A positively charged arginine stands among the glutamates and aspartates on the strands of this site, with aromatic side chains nearby. The target is a [ribosomal protein bS18]-alanine N-acetyltransferase from Lachnospiraceae, and the binder is a nanobody. All structures and outcomes here are computed predictions, and real binding may differ.

Target sequence: MPNDFEIKGMSEHDIPEVLMLERESFGKMAWSSRDFESAVNSSYDYPFVIHEDSHVTGYSVLRVLAPEAEVEDICVSSDMRKQGIGECLLNHMISIARENGAENIYLEVRSKNEAAIGLYRKTGFQDSYVRKAYYRDPVDDAVIMVLKL

Starting nanobody: QVQLVESGGSLVQPGGSLRLSCAASGRTFGINAWGWFRQAPGKEREFVAAIRWRRGLTNYADSAKGRFTLSRDNTKNTVYLQMNSLKPDDTAVYYCAATETLLDVDLPEFEAYWGQGTQVTVSS

Co-folded model of the target and the binder:
């Protein structure tokens, strides 16, 4: 691993900075403060952060209700993209899901997000089905992808 | 341990509007998706609409697109189905459903919590 990012559990102290990145990336579709607070306090959710120079540069949320798991959110700051943070978070979530008895991991992604889909395929996710016109701003289909563990 | 209570079902004339509510109580922080299904007399239960709770993304059956709008109120743990331009074919018992996992509410094999249903009747 050429970059060894330290992944930590998200705490309530991280949420303000996470929200800034979330709103920048997702606009009107962004999670709320309450959504992240619920993830931090949930026994089903595994929220993670990566800090660089005391700032949040990536975060994710995994839900595990064995035998199923879902990548509910994953985001990397725009200035840190293509440095492996997304892959690091994704691989960590896969490891946690496996450790907690998941047999499948699901995710949804814009059909036009070729970079994300490429990463998911590289890690073993496969297309399952499509939800037509699911996303807004712009309108786009969602691809539902599944990793069998 | 999630309880769902539907309300708002009524008798309306064709072309009318109606707003259904589904309020959740119990351990609701685990809910990932909410949806509405309906069952007309003599027919199987069918999907109407669903919303992903944390992202607010909505998905509609073809019969509902353009006429029905699903929305949420995070502060009340409640989803709403606004139904406009109602037709006699919309007559059914409407059921609220919620799940803690990735729910494709089009695929009934996923575990869900169900409400008791609320009757909508569209008749002249």
């Amino acid at each position: 691993m050429p970059n060894d990012f330290e992944i930590k559990g998200m705490s309530e102290h991280d949420i303000p900075e996470v929200l800034m990145l979330e709103r920048e990336s997702f606009g009107k579709m962004a999670w709320s403060s309450r959504d992240f607070e619920s993830a931090v306090n949930s026994s089903y959710d595994y929220p993670f952060v990566i800090h660089e120079d005391s700032h949040v540069t990536g975060y994710s949320v995994l839900r595990v209700l064995a035998p199923e798991a879902e990548v509910e959110d994953i985001c990397v700051s725009s200035d840190m993209r293509k440095q492996g943070i997304g892959e690091c978070l994704l691989n960590h979530m896969i490891s946690i899901a496996r450790e907690n008895g998941a047999e499948n991991i699901y995710l949804e992604v814009r059909s036009k997000n070729e970079a994300a889909i490429g990463l998911y395929r590289k890690t073993g996710f496969q297309d399952s089905y499509v939800r037509k016109a699911y996303y807004r701003d712009p309108v786009d289909d969602a691809v539902i992808m599944v990793l069998k563990l | 341990q999630v309880q769902l209570v539907e309300s708002g079902g009524s008798l309306v004339q064709p072309g009318g509007s109606l707003r259904l509510s589904c309020a959740a109580s119990g351990r609701t922080f685990g809910i990932n998706a909410w949806g509405w299904f309906r069952q007309a007399p003599g027919k199987e239960r069918e999907f109407v609409a669903a919303i992903r709770w944390r992202r607010g993304l909505t998905n509609y059956a073809d019969s509902a697109k353009g006429r029905f709008t699903l929305s949420r109120d995070n502060t009340k743990n409640t989803v709403y189905l606004q139904m406009n331009s109602l037709k006699p074919d919309d007559t059914a018992v409407y059921y609220c459903a919620a799940t803690e996992t990735l729910l494709d509410v089009d695929l009934p094999e996923f575990e869900a919590y169900w409400g008791q249903g609320t009757q909508v009747t569209v008749s002249s």

Numbering is sequential along each chain, not by an antibody scheme, and that target arginine is Arg63. Each step edits the incumbent, the best nanobody so far.

The binder's Asn32, in CDR1, hydrogen-bonds to target Glu70. What does Asn32 to Arg do?

The predicted effect is negative, and the variant cannot be placed on the target with confidence. The charge suits a glutamate, so the longer side chain may be the difficulty.

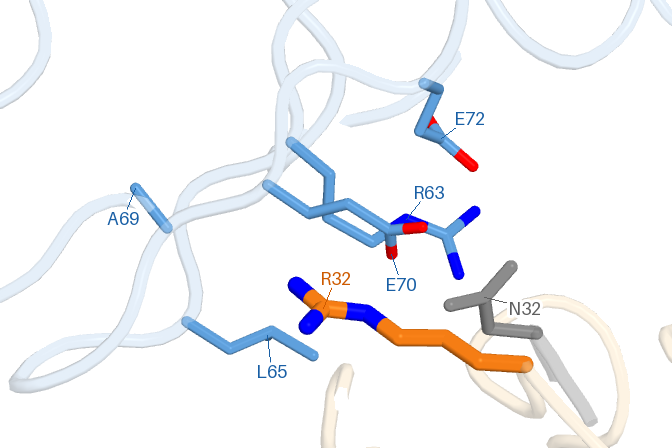
Asn32 to Arg, with the old side chain gray, the new one orange, and target residues including Arg63, Glu70 and Glu72 blue. Each close-up shows one of several predicted models, with close polar atoms joined by dashes; the description keeps to bonds found in a majority of the models.

In CDR3, Asp104 rests against target Tyr129 and hydrogen-bonds to it, while Ala112 has no steady contact. What follows from Asp104 to Phe with Ala112 to Asp?

The rank is about the same, and the incumbent stays. Phe104 trades the tyrosine contacts for a backbone hydrogen bond to target Arg131, and Asp112 finds no steady partner. Elsewhere, binder Phe29 and Ile31 gain backbone hydrogen bonds to target Arg63, and binder Arg72 pairs with target Asp35. Gains and losses may cancel.

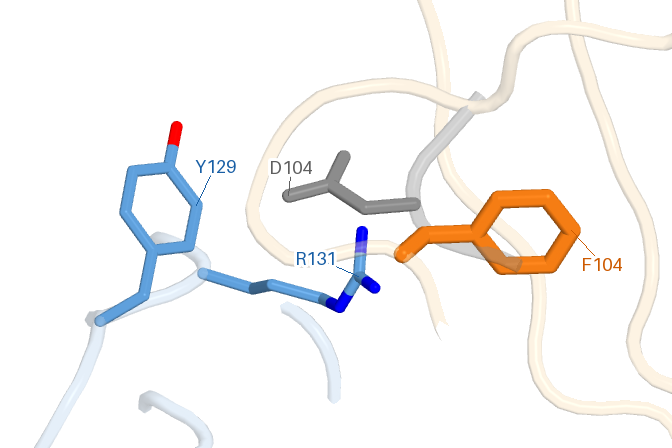
Asp104 to Phe beside target Tyr129 and Arg131.

Arg55 of CDR2 forms salt bridges with target Glu22 and Asp73, lies against Phe26 and Met29, and hydrogen-bonds to the Met29 backbone. Phe110 of CDR3 grazes target Glu68. How does Arg55 to His with Phe110 to Thr fare?

The calculation strongly disfavors it and yields no reliable complex. Histidine, shorter and mostly neutral, probably cannot hold both acids, though the second edit may share the cost.

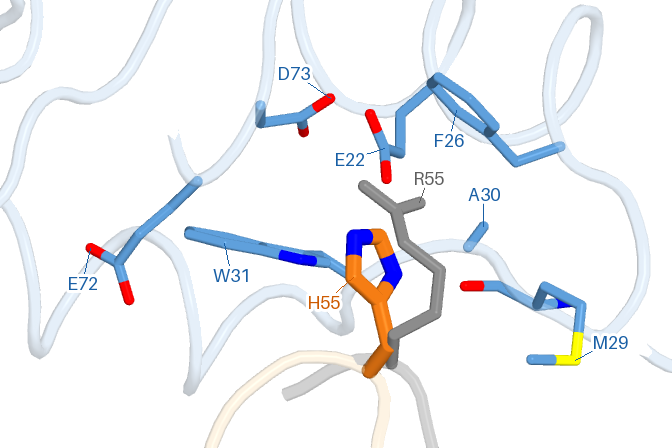
Arg55 to His among target Glu22, Phe26, Met29 and Asp73.

Arg52 of CDR2 pairs with target Glu70 and Glu108, close to the like-charged Arg131. Glu100 of CDR3 has a backbone hydrogen bond to target Arg63. What about Arg52 to Glu with Glu100 to Leu?

This variant ranks far lower, and its placement is uncertain. The two target glutamates would likely repel Glu52, but the effect of Leu100 cannot be separated out.

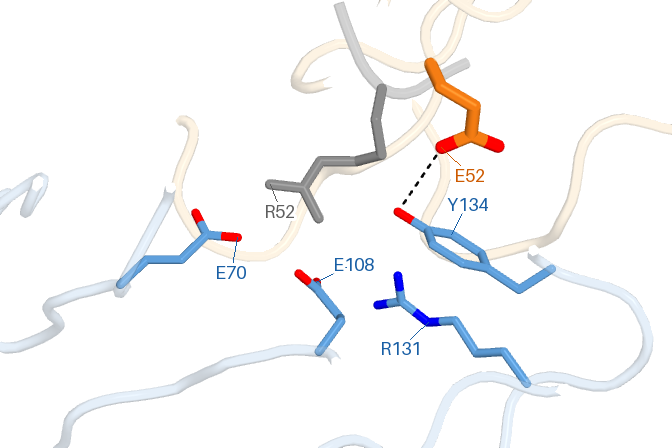
Arg52 to Glu near target Glu70, Glu108 and Arg131.

Leu57 of CDR2 lies against Met29, Tyr134 and Tyr135 in the target's loops. What if Leu57 to Ile accompanies Asn32 to Arg, which again replaces a partner of target Glu70?

The pair is inferior by the score, with no dependable pose. Arg32 alone gives a similar result, so this step says little about isoleucine.

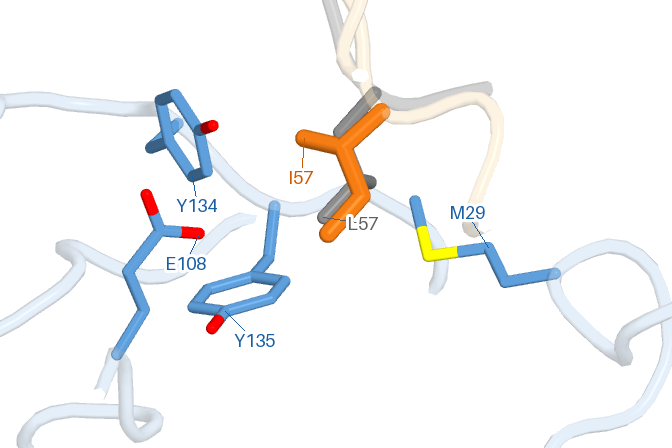
Leu57 to Ile beside target Met29, Tyr134 and Tyr135.

Gly30 of CDR1 meets the target only through a backbone hydrogen bond to Arg63. What does Gly30 to Asp do?

It is predicted to strengthen binding, and the variant becomes the incumbent. Asp30 keeps that bond, hydrogen-bonds to target Ser42 and the Ser43 backbone, and rests on Tyr44. A short polar side chain seems to engage a loop that glycine cannot reach. Binder Arg27, Phe29 and Arg72 also gain contacts with target Ser43, Asn41 and Asp35, respectively, while binder Asp104 loses its hydrogen bond to target Tyr129.

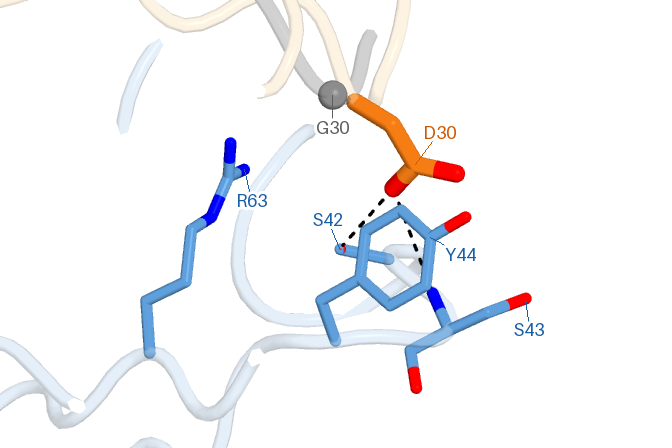
Gly30 to Asp with target Ser42, Ser43, Tyr44 and Arg63.

Arg54 of CDR2 lies along target Trp31, Asp35 and Ala39, hydrogen-bonds to Ser38, and forms salt bridges with Asp45 and Glu72, close to Arg63. How does Arg54 to Lys compare?

It ranks far lower, and no trustworthy pose emerges. Since the charge is unchanged, the likely loss is arginine's flat guanidinium group, which reaches farther and can hydrogen-bond to partners on either side.

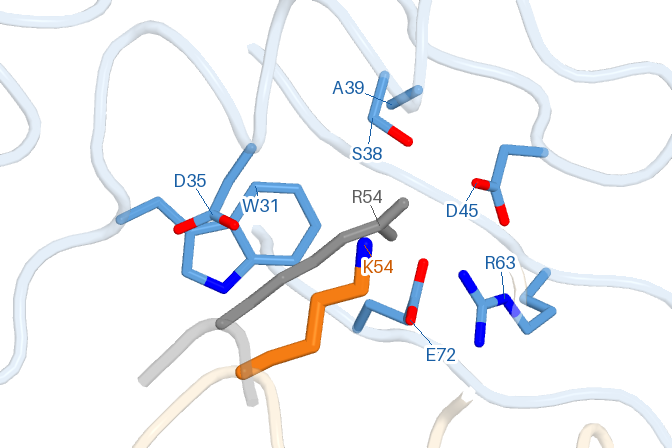
Arg54 to Lys among target Trp31, Ser38, Asp45 and Glu72.

Binder Arg52 still pairs with target Glu70 and Glu108, and Leu103 of CDR3 now leans on target Tyr106. What comes of Arg52 to Leu with Leu103 to Lys?

The predicted effect is strongly negative, leaving the complex poorly defined. Leucine cannot form salt bridges, and lysine brings charge to a hydrophobic contact, so either edit could be responsible.

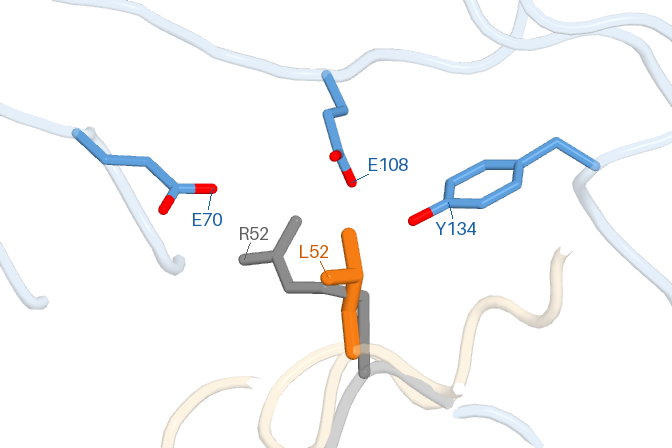
Arg52 to Leu, laid onto the earlier design's pose, near target Glu70, Glu108 and Tyr134.

Binder Asp30 contacts target Ser42, Ser43, Tyr44 and Arg63. Binder Arg55 bridges target Glu22 and Asp73 while touching Phe26, Met29 and Trp31. Where does Asp30 to Trp with Arg55 to Ile rank?

It falls far below the incumbent and has no convincing placement. Both edits exchange charged groups for hydrophobic bulk, which probably leaves polar target groups without partners.

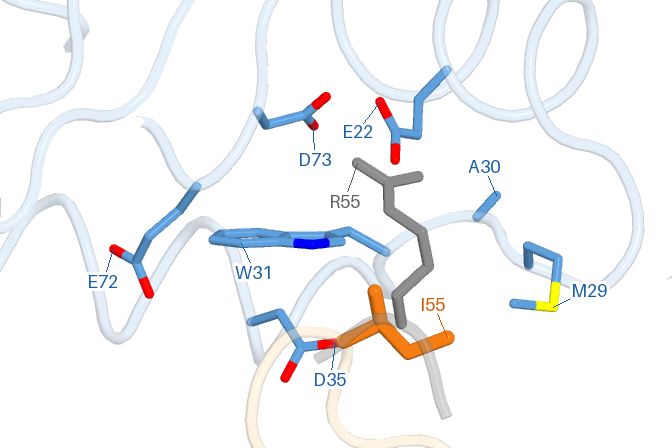
Arg55 to Ile among target Glu22, Met29, Trp31 and Asp73.

In CDR3, Thr101 brushes target Leu65 and Leu103 rests on target Tyr106. What is the effect of Thr101 to Ser with Leu103 to Phe?

The predicted effect is roughly neutral, and neither edit is kept. Ser101 and Phe103 make the same contacts as the residues they replace, suggesting that both positions tolerate similar chemistry in a different size.

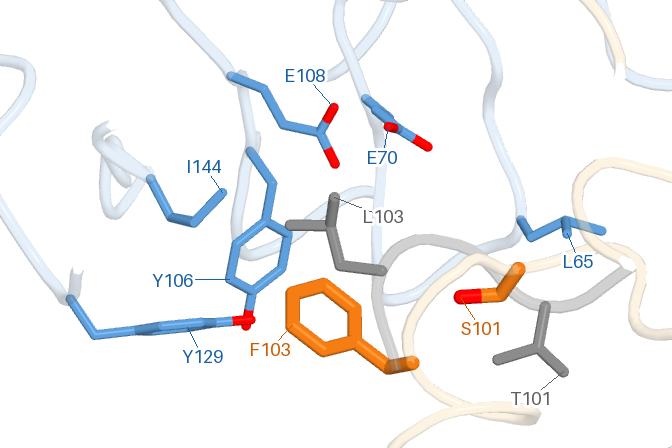
Thr101 to Ser and Leu103 to Phe near target Leu65, Tyr106 and Tyr129.

Phe29 of CDR1 sits against target Ser38 and Asn41, and binder Arg54 bridges target Asp45 and Glu72. What happens when Phe29 to Leu joins Arg54 to Lys?

Binding is predicted to weaken greatly, and the pose is unreliable. Lys54 alone suffices for such a drop, and Leu29 evidently does not rescue it.

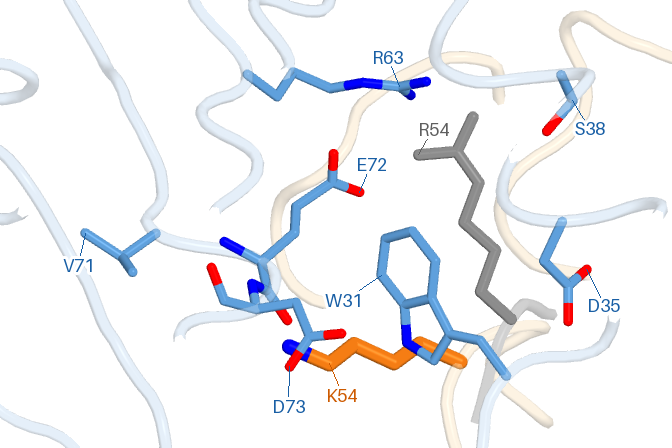
Arg54 to Lys, laid onto the earlier design's pose, near target Trp31, Asp35, Ser38 and Glu72.

Next to binder Arg52, the partner of target Glu70 and Glu108, binder Trp53 only skims target Asp35. How does Arg52 to His with Trp53 to Tyr fare?

It is far inferior by the score, with no clear binding arrangement. Lost salt bridges seem the likelier cause, although the tryptophan might help shape CDR2.

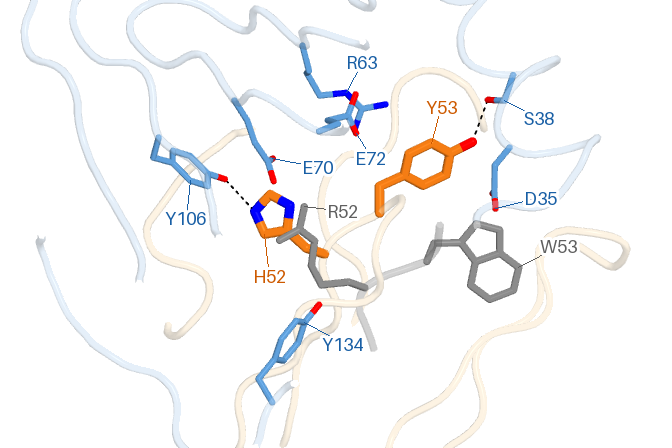
Arg52 to His and Trp53 to Tyr near target Asp35, Arg63 and Glu70.

Leu102 of CDR3 nestles among target Arg63, Leu65, Glu68, Ala69 and Glu70. What does Leu102 to Asn do alongside Arg52 to Val, at the position pairing with target Glu70 and Glu108?

The combination is heavily disfavored by the calculation and cannot be confidently positioned. Valine offers the acids no charge, and asparagine may pack less well than leucine. Every replacement of Arg52 so far accompanies a large drop, which suggests it matters, though none is tested alone.

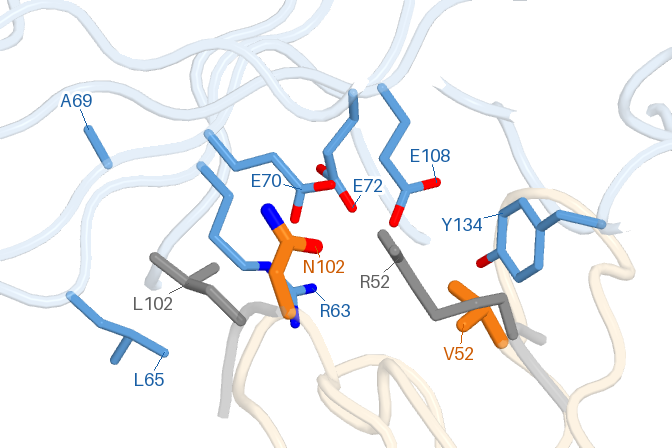
Leu102 to Asn and Arg52 to Val, laid onto the earlier design's pose, near target Leu65, Glu70 and Glu108.

With binder Phe29 against target Ser38 and Asn41, and binder Leu102 in that same patch around target Leu65 and Glu70, what follows from Phe29 to Ser with Leu102 to Met?

The variant ranks higher, and both edits carry forward. Ser29 only grazes target Ser38, and Met102 lightly touches target Glu70, Glu108 and Arg131. Binder Asp104 gains a salt bridge with that arginine, which also comes near the like-charged binder Arg52. Framework Arg72 loses its salt bridge to target Asp35, and framework Asn74 its hydrogen bonds to target Ser32 and Asp35. These mixed changes do not readily explain the gain.

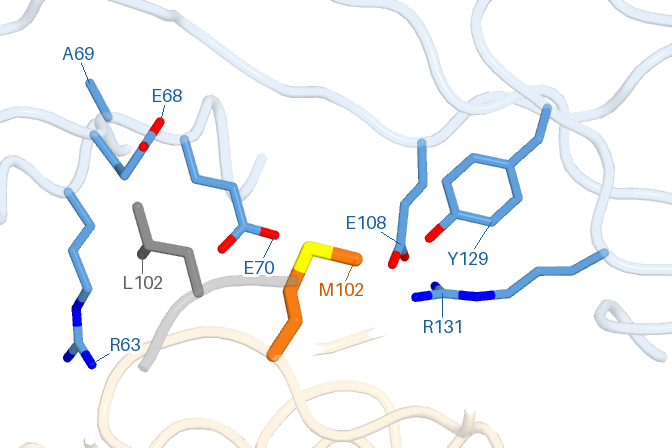
Leu102 to Met near target Glu70, Glu108 and Arg131.

Ala33 of CDR1 has no steady target contact, while binder Leu57 touches target Met29, Tyr134 and Tyr135. What about Ala33 to Val with Leu57 to Ala?

The calculation favors the pair, making this the new incumbent. Val33 also lacks a steady contact, and Ala57 keeps the tyrosines but leaves the methionine. Binder Thr58 gains a backbone-to-backbone hydrogen bond with target Tyr134, and binder Thr101 and Met102 settle against target Leu65 and Tyr106, respectively. Binder Arg52 is no longer close to target Arg131. The smaller residue at 57 may let the backbones approach, though Val33 could contribute indirectly.

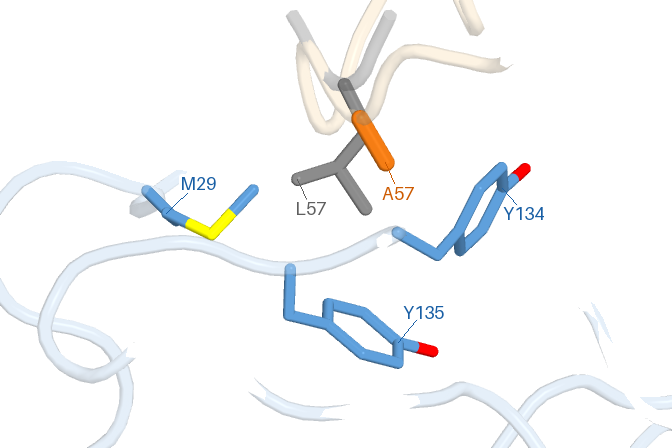
Leu57 to Ala beside target Met29, Tyr134 and Tyr135.

Binder Asn32 hydrogen-bonds to target Glu70, and binder Ala57 rests on target Tyr134 and Tyr135. What does Asn32 to Arg with Ala57 to Leu do here?

It is predicted to weaken binding greatly, so the incumbent stays. Arg32 forms salt bridges with target Glu70 and Glu72, Leu57 regains target Met29, and binder Arg27 and Arg55 add contacts with target Ser43 and Trp31, respectively. However, the hydrogen bonds from binder Thr58 to target Tyr134 and from binder Asp104 to target Tyr129 disappear. The larger side chains may disturb the fit more than their new contacts repay.

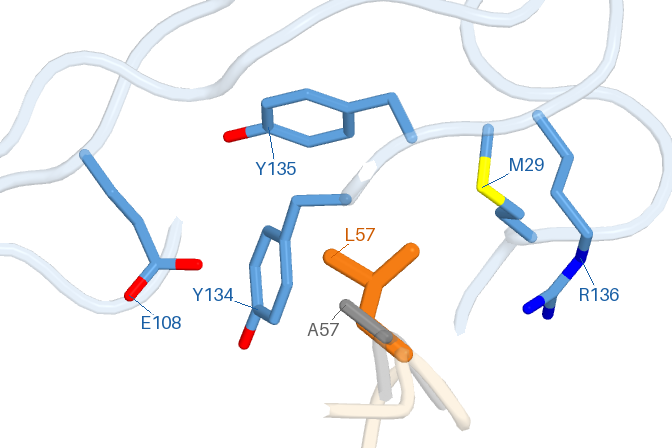
Ala57 to Leu beside target Met29, Tyr134 and Tyr135.

The best design overall carries Phe29 to Ser, Gly30 to Asp, Ala33 to Val, Leu57 to Ala and Leu102 to Met. It ranks far higher than the start, and its interface is predicted with moderate confidence.

Final nanobody: QVQLVESGGSLVQPGGSLRLSCAASGRTSDINVWGWFRQAPGKEREFVAAIRWRRGATNYADSAKGRFTLSRDNTKNTVYLQMNSLKPDDTAVYYCAATETMLDVDLPEFEAYWGQGTQVTVSS

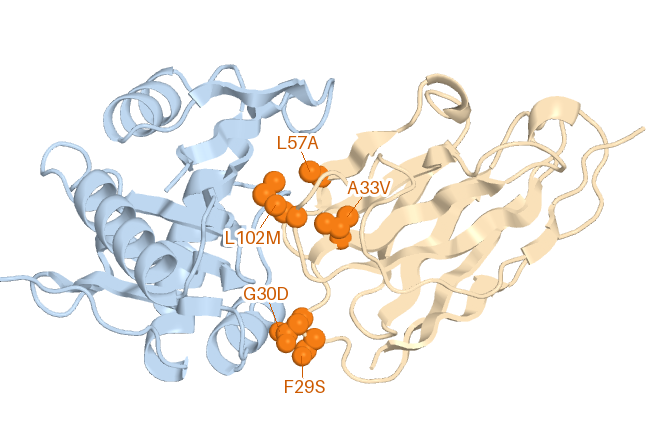
The whole final complex, with the target pale blue, the binder pale orange, and side chains that differ from the start as orange spheres.

Against this target, the predictions favor CDR2 arginines that each meet a pair of target acids: Arg52 with Glu70 and Glu108, Arg54 with Asp45 and Glu72, and Arg55 with Glu22 and Asp73. The evidence is cleanest at 54, where even lysine is strongly disfavored. In CDR1 they favor short polar side chains: Asn32 for target Glu70, and Asp30, which in the final model engages target Ser42 and Tyr44 and forms a salt bridge with Arg63.

Paired edits give less certain support to a small residue at binder position 57, beside target Tyr134 and Tyr135, and a flexible hydrophobic one at 102, together with Ser29 and Val33. Binder positions 101, 103 and 104 appear to allow some variation. The predictions argue against replacing the CDR2 arginines, and against placing another at 32 merely because acids lie nearby.